User: How can a nanobody grip a site made mostly of loops, where nonpolar side chains lie among polar groups that would otherwise bond to water? The target is the alkane oxidation protein activator PraB, from Rhodanobacteraceae.

Target sequence: MNGKNVLRLAASLLMIGSIHAHATKIGPAGSPFSATGTMVMRASGAAPTCNVTLSGVVLPDGSQAVINSVSVSGGLLCGNAKVKGLPWSIQAISPWSAFINGVAFDVPPFSRCGPATVNAQWNNNTNTLSVVRQPLGGNCTMETLSISPNPAFIFSDNVPAAATP

Starting nanobody: QVQLVESGGGLVQAGGSLRLSCAASGFIGSIKIVYWYRQAPGKEREWVAAISMTKPEDEYADSVKGRFTISRDNAKNTVYLQMNSLKPEDTAVYYCYVKNRGSYWGQGTQVTVSA

Folding the sequences together gives this model.
């Protein structure tokens, strides 16, 4: 094998080597949570800044944070959006990244946003899940998201089990 | 029978002004928020402004901030859109919208701004 082929194979093995590690988990496992912050969503020619609260539970195995409730409030346009497609979920991809799966909104009159998977950044030090400019479909864009769960989340490959006998 | 009726559209030269009205009737319960939307030929309908009927709150699309002013007269159940410094890009059919147990649109009023 030439050096480039070995390097490509080694890069593929590094991706496969990530499979050898346990999947990144969200702690505290089994815990109910409430994540609050702000969102800017572009739809129907508007991009208001809204307060957002996501509530749910981290699964007992820490594989996902299931979002059972989303509320959007703030300015006049924020009450017009209807949250769709619950439950959503947060899936840790690495200690610093996540997907938010199933994101969907109806924004009258025109926009059926999502369902979409949104790429998010995670920061253990600031306890913040953030999004920058993610398409939702339906000519909708999540321009920003910045939310912080309570209790705080820890993304790690070594998240302890929710319960020990 | 719920109705929203827009009026006040017309033809105006760039830099001119128009005042639109949206009169609401037949709603069960109080109207909380009235929205103005517009639709230019070949484009999707877009939001322009909103006003609370119960609080001193209003909001504007960035494209109209500083040029348009939304106001209300609760005794008449009517909302106004004062449009100043009009541009050709403001040419559209203007609709008022209320969400109140359902979604309600007016018939629209044409605004045409010539260069």
């Amino acid at each position: 094998m030439n050096g480039k082929n070995v390097l490509r194979l080694a890069a593929s093995l590094l991706m496969i080597g990530s499979i050898h590690a346990h999947a990144t988990k969200i702690g505290p496992a089994g815990s109910p949570f409430s994540a609050t912050g702000t969102m800017v969503m572009r739809a129907s020619g508007a991009a208001p800044t809204c307060n957002v609260t996501l509530s749910g539970v981290v699964l007992p195995d820490g594989s996902q944070a299931v979002i059972n409730s989303v509320s959007v409030s703030g300015g006049l346009l924020c009450g017009n959006a209807k949250v769709k497609g619950l439950p959503w979920s947060i899936q840790a991809i690495s200690p610093w990244s996540a997907f938010i799966n199933g994101v969907a909104f109806d924004v009258p009159p025109f926009s059926r946003c999502g369902p979409a998977t949104v790429n998010a950044q995670w920061n253990n030090n600031t306890n913040t899940l953030s999004v920058v400019r993610q398409p939702l479909g339906g000519n909708c864009t999540m321009e920003t998201l910045s939310i912080s769960p309570n209790p705080a989340f820890i993304f790690s490959d070594n998240v302890p089990a929710a319960a020990t006998p | 029978q719920v109705q929203l009726v827009e009026s006040g559209g017309g033809l105006v030269q760039a830099g001119g002004s128009l005042r639109l009205s949206c009169a609401a009737s037949g709603f069960i319960g109080s109207i909380k928020i009235v929205y103005w939307y517009r639709q230019a030929p070949g484009k999707e309908r877009e939001w322009v402004a909103a006003i609370s009927m119960t609080k001193p709150e209003d909001e504007y699309a960035d494209s109209v901030k500083g040029r348009f002013t939304i106001s209300r007269d609760n005794a008449k159940n009517t909302v106004y859109l004062q449009m100043n410094s009009l541009k050709p890009e403001d040419t559209a059919v203007y609709y008022c919208y209320v969400k109140n147990r359902g979604s309600y649109w007016g018939q629209g009023t044409q605004v045409t701004v010539s260069a």

Reply: The structures here are models, so every effect on binding is a prediction rather than a measurement. Numbering runs sequentially along each chain, with no antibody scheme.

The starting nanobody surrounds target Leu76 with Ile33, Ala50, Glu57 and Glu59, while its Tyr35 and Glu59 hydrogen-bond to that leucine's backbone. Binder Trp47 lies against target Ala46 and Leu77. Nearby, binder Tyr37, Arg45, Tyr97 and Trp105 cover the target's Pro108, Pro109 and Phe110.

User: Is A50I/E59M expected to keep, gain or lose binding?

Reply: It is likely to lose a great deal, so the starting design stays the current lead. In CDR2, Ala50 touches target Leu76, and Glu59 meets Gly75 and Leu76. The variant has no reliable pose, but isoleucine may crowd the leucine, and methionine cannot match a carboxylate's hydrogen bonding.

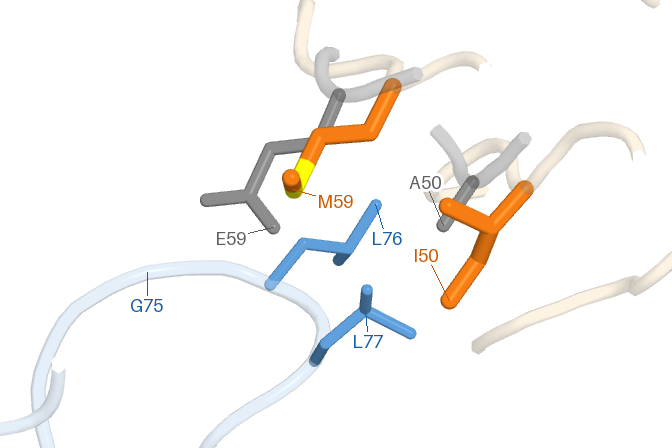
A50I and E59M beside target Gly75, Leu76 and Leu77, with old side chains gray, new ones orange and target residues blue. Each close-up shows one of several predicted models, with close polar atoms joined by dashes; only those that persist from model to model count as bonds in the text.

User: Can Y35F/E57I be regarded as beneficial?

Reply: No, it is predicted to be detrimental and is dropped. Tyr35 in CDR1 bonds to the target's Leu76 backbone and touches Leu77 and Asn80, while Glu57 in CDR2 rests on Leu76. The new pose is uncertain. Losing the tyrosine hydroxyl could matter, though Ile57 may also contribute.

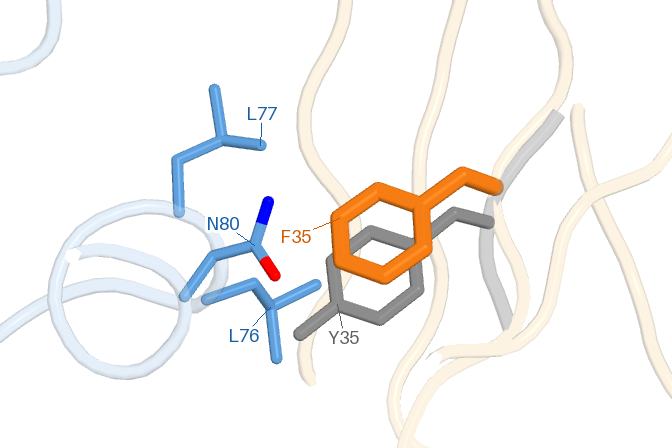
Y35F near target Leu76, Leu77 and Asn80.

User: Does E57T/K99Y weaken binding?

Reply: No, predicted binding strengthens greatly, making this the current lead. Lys99 in CDR3 only grazes target Asn80, whereas Tyr99 hydrogen-bonds to Lys82 and lies against Pro108. Aromatic rings suit proline's flat face, and the edit removes a positive charge near a target lysine. Thr57 touches Leu76 less than glutamate does, and binder Trp47 shifts its backbone bond from target Ser44 to Gly45. Tyr99 is the more obvious explanation, but the edits are not separated.

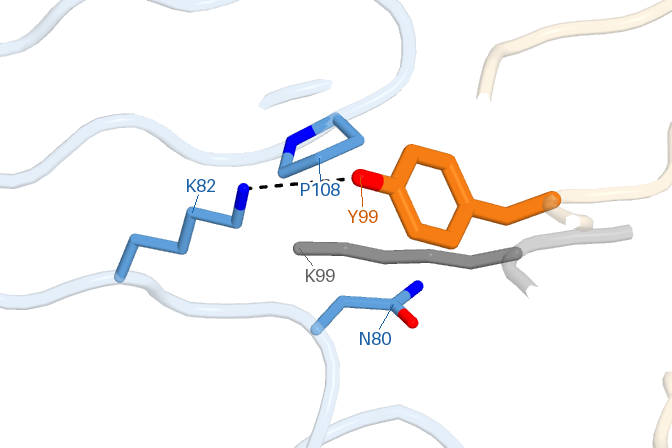
K99Y with target Asn80, Lys82 and Pro108.

User: Is A50R/S52N likely to strengthen binding?

Reply: No, it probably weakens it sharply, and the current lead stands. Both CDR2 positions face target Leu76, Ala50 closely and Ser52 marginally. No dependable pose emerges. A long, charged arginine seems a poor fit beside that leucine, although Asn52 cannot be excluded as a cause.

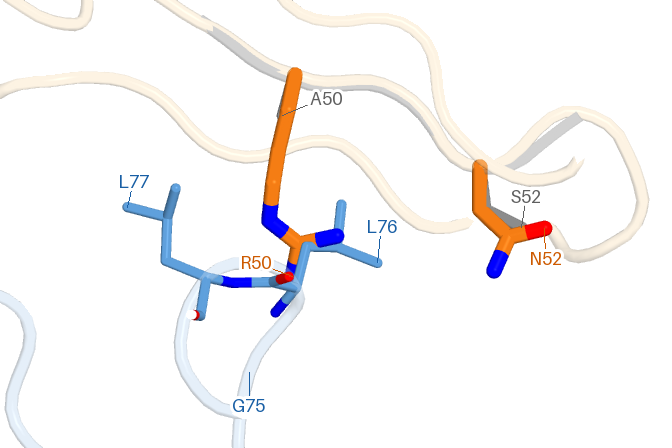
A50R and S52N, laid onto the earlier design's pose, near target Gly75, Leu76 and Leu77.

User: Should G29R/I33V keep, gain or lose binding?

Reply: It is likely to gain, and it becomes the current lead. In CDR1, the smaller Val33 keeps isoleucine's nonpolar contact with target Leu76, while neither Gly29 nor Arg29 steadily touches the target. Binder Tyr99 now also meets target Asn80. A subtly better fit is possible, but the contacts do not show which edit helps.

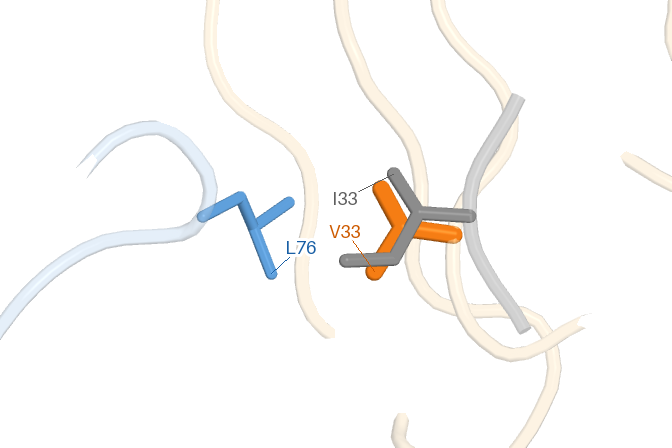
I33V beside target Leu76.

User: Is N100Q/S103N beneficial for engaging the target?

Reply: No, it is predicted to be inconsequential, so the current lead is unchanged. CDR3 position 100 makes no lasting contact with either side chain. Ser103 just brushes target Pro109, whereas the longer Asn103 rests against it and hydrogen-bonds to its backbone. An added bond need not bring a net gain, perhaps because it replaces bonds to water.

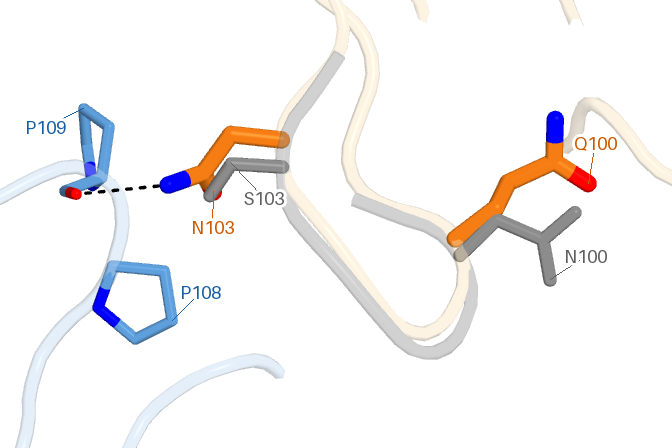
S103N and N100Q near target Pro108 and Pro109.

User: Does D58P/Y99V weaken binding?

Reply: Yes, it is expected to, and it is set aside. Tyr99 spans target Asn80, Lys82 and Pro108, while the short valine only skims Asn80 and Pro108. Pro58 in CDR2 loses aspartate's faint contact with Leu76 and restricts the backbone. The missing ring is a plausible cause, with proline a possible contributor.

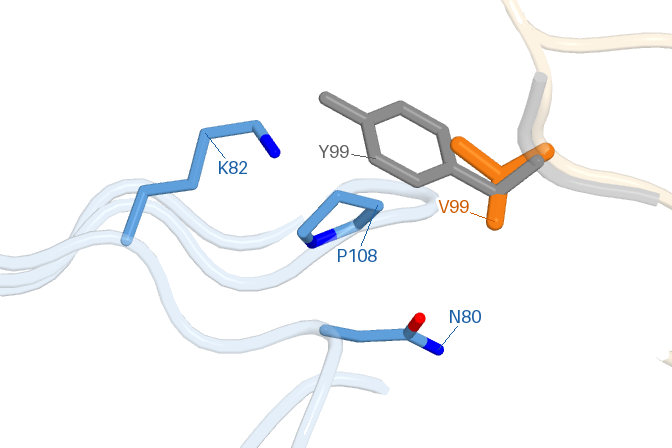
Y99V with target Asn80, Lys82 and Pro108.

User: Is V33W/Y97F likely to strengthen binding?

Reply: No, it probably weakens it severely and is not kept. Val33 sits against target Leu76, and Tyr97 in CDR3 against Pro109. The variant cannot be placed with confidence. Tryptophan may be too bulky where valine and isoleucine fit, though the effect of removing Tyr97's hydroxyl is unresolved.

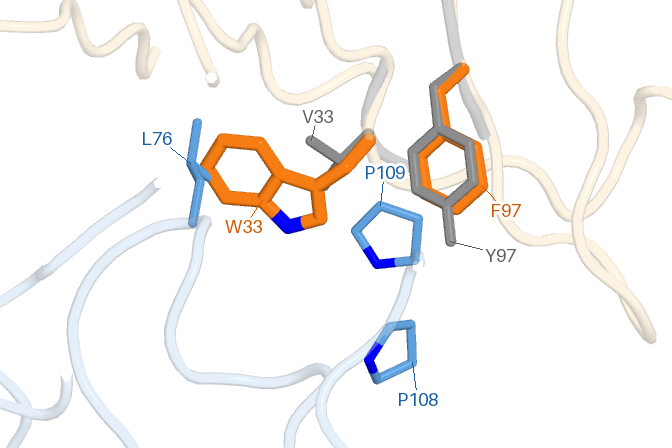
V33W and Y97F, laid onto the earlier design's pose, near target Leu76, Pro108 and Pro109.

User: Would D58T/G102R/S103N be expected to keep, gain or lose binding?

Reply: A gain is likely, and all three edits enter the current lead. Asn103 again turns serine's glancing touch into close contact and a backbone hydrogen bond with target Pro109. Thr58, like aspartate, scarcely reaches Leu76, and CDR3 position 102 has no steady contact before or after. Since S103N looks neutral alongside N100Q, its bond does not by itself explain the gain. The other edits may act through charge or loop shape.

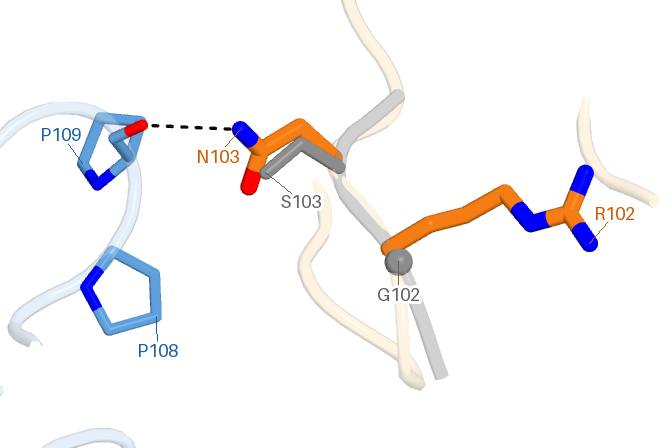
S103N and G102R near target Pro108 and Pro109.

User: Can Y99K/N100R/N103S be considered beneficial?

Reply: No, it is predicted to be highly detrimental, and the current lead holds. Lys99 gives up tyrosine's packing against target Asn80 and Pro108, leaving slight contact with Asn80 and the like-charged Lys82. Ser103 loses Pro109, and Arg100, like asparagine, finds no steady partner. Elsewhere, binder Trp47 loses its bond to Gly45 and Tyr97 its contact with Pro109. New contacts, including a bond from binder Tyr37 to Asn80, apparently do not compensate.

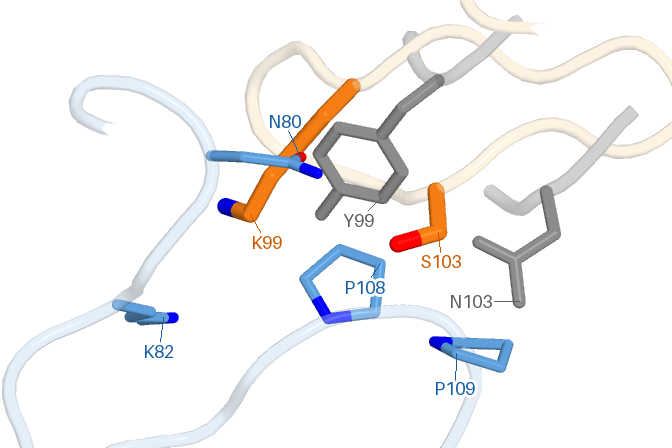
Y99K and N103S with target Asn80, Lys82, Pro108 and Pro109.

User: Does A50L/Y97H weaken binding?

Reply: Yes, heavily in the prediction, so it is discarded. Ala50 contacts target Leu76 and Tyr97 contacts Pro109, but the variant has no trustworthy pose. Histidine offers proline a smaller, more polar ring. Isoleucine, arginine and leucine at position 50 all accompany large losses, suggesting limited room, although each comes with another edit.

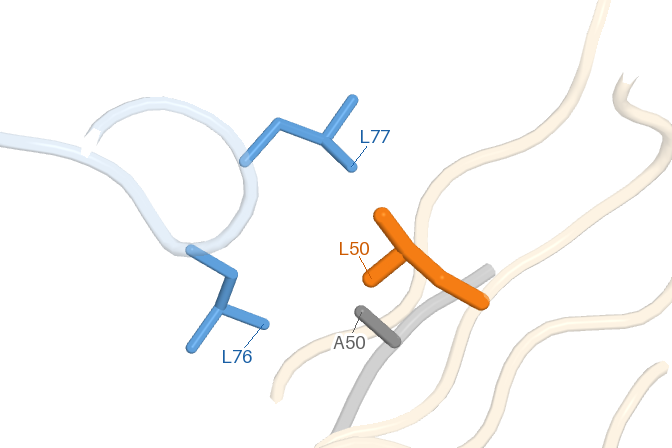
A50L beside target Leu76 and Leu77.

User: Is S30P/K55E/T57I likely to strengthen binding?

Reply: No, it probably weakens it greatly, leaving the current lead in place. Ile57 contacts target Leu76, as Thr57 does in the current lead. Position 30 in CDR1 and position 55 in CDR2 make no steady target contact either way. The contacts do not explain this loss, which might reflect loop shape or the charge reversal.

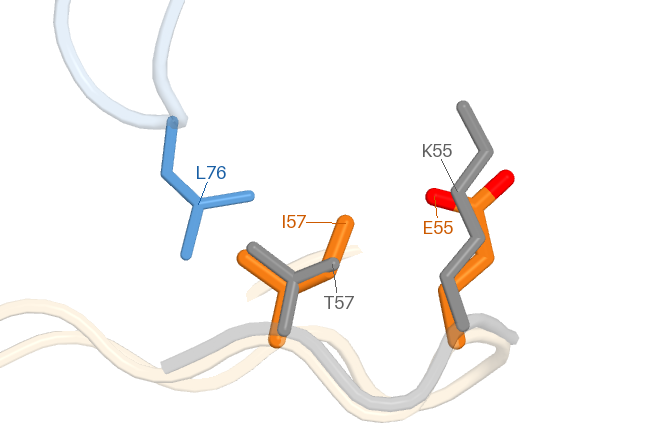
T57I and K55E, with target Leu76.

User: Is Y35R/E59Y/Y97A expected to keep, gain or lose binding?

Reply: It is likely to lose substantially and is not adopted. The edits replace both side chains that bond to the target's Leu76 backbone, Tyr35 and Glu59, and remove Tyr97's ring from Pro109. Tyr35 also bonds to target Asn80 in the current lead. With no credible new pose, the loss cannot be assigned to any one edit.

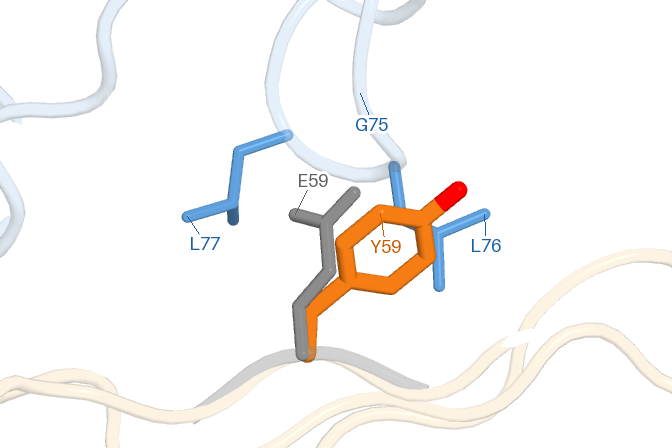
E59Y, laid onto the earlier design's pose, near target Gly75, Leu76 and Leu77.

User: Does T57S/Y99R benefit engagement of the target?

Reply: No, it is predicted to be very detrimental, and the current lead remains. Ser57 lacks threonine's methyl group and has little contact with target Leu76. Arg99 still reaches Pro108 but loses Asn80 and brings positive charge toward Lys82. Binder Asn103 also loses Pro109, and Trp47's backbone bond returns from Gly45 to Ser44. Both patches seem disturbed.

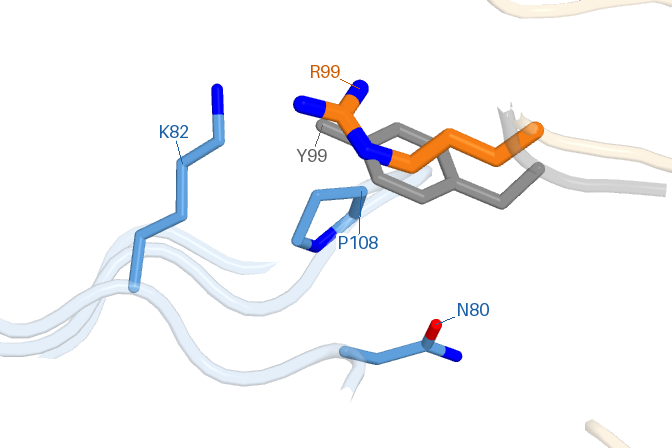
Y99R with target Asn80, Lys82 and Pro108.

User: Does V33A/E59D/N103S weaken binding?

Reply: Yes, predicted binding falls steeply, so it is not carried forward. Each edit shortens a side chain. Ala33 hardly reaches target Leu76, and Ser103 loses the bond to Pro109, only grazing it and Pro108. Asp59 keeps glutamate's charge but loses its contacts with Gly75 and Leu76, including the backbone bond, which suggests that reach matters there.

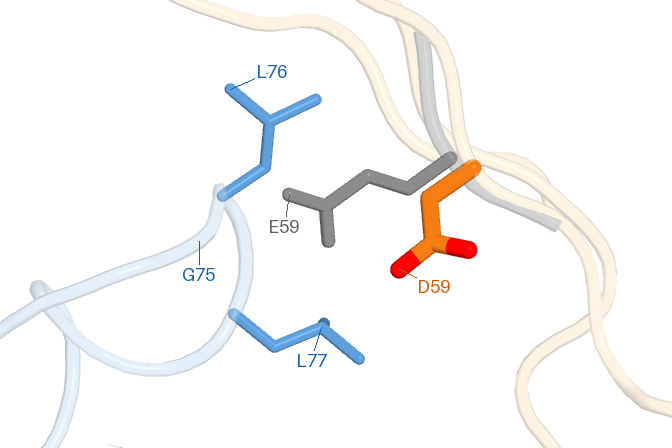
E59D near target Gly75, Leu76 and Leu77.

User: Which design comes out best, and what does this target want?

Reply: The best carries G29R/I33V/E57T/D58T/K99Y/G102R/S103N. It has a confidently modelled interface and is predicted to bind far better than the start.

Its sequence is: QVQLVESGGGLVQAGGSLRLSCAASGFIRSIKVVYWYRQAPGKEREWVAAISMTKPTTEYADSVKGRFTISRDNAKNTVYLQMNSLKPEDTAVYYCYVYNRRNYWGQGTQVTVSA

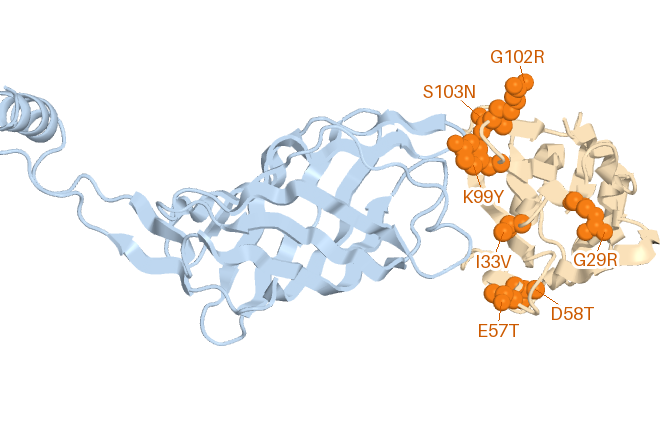
The whole final complex, with the target pale blue, the binder pale orange and side chains that differ from the start as orange spheres.

The predictions favor a close fit around target Leu76, with a medium nonpolar valine at binder position 33, a small alanine at 50 and threonine at 57. They favor keeping Tyr35 and the full length of Glu59 to bond with that leucine's backbone, with Trp47 against target Gly45, Ala46 and Leu77.

At target Pro108, Pro109 and Phe110, they favor an aromatic surface from binder Tyr37, Tyr97, Tyr99 and Trp105, flanked by Arg45. Asn103 adds a backbone bond of uncertain value, and the roles of Arg29, Thr58 and Arg102 remain unexplained.

Because the edits always come in combination, each preference is an inference. The predictions argue against bulk at 50, a very large or very small residue at 33, isoleucine at 57, short or positively charged residues at 99, and replacing Tyr35, Glu59 or Tyr97.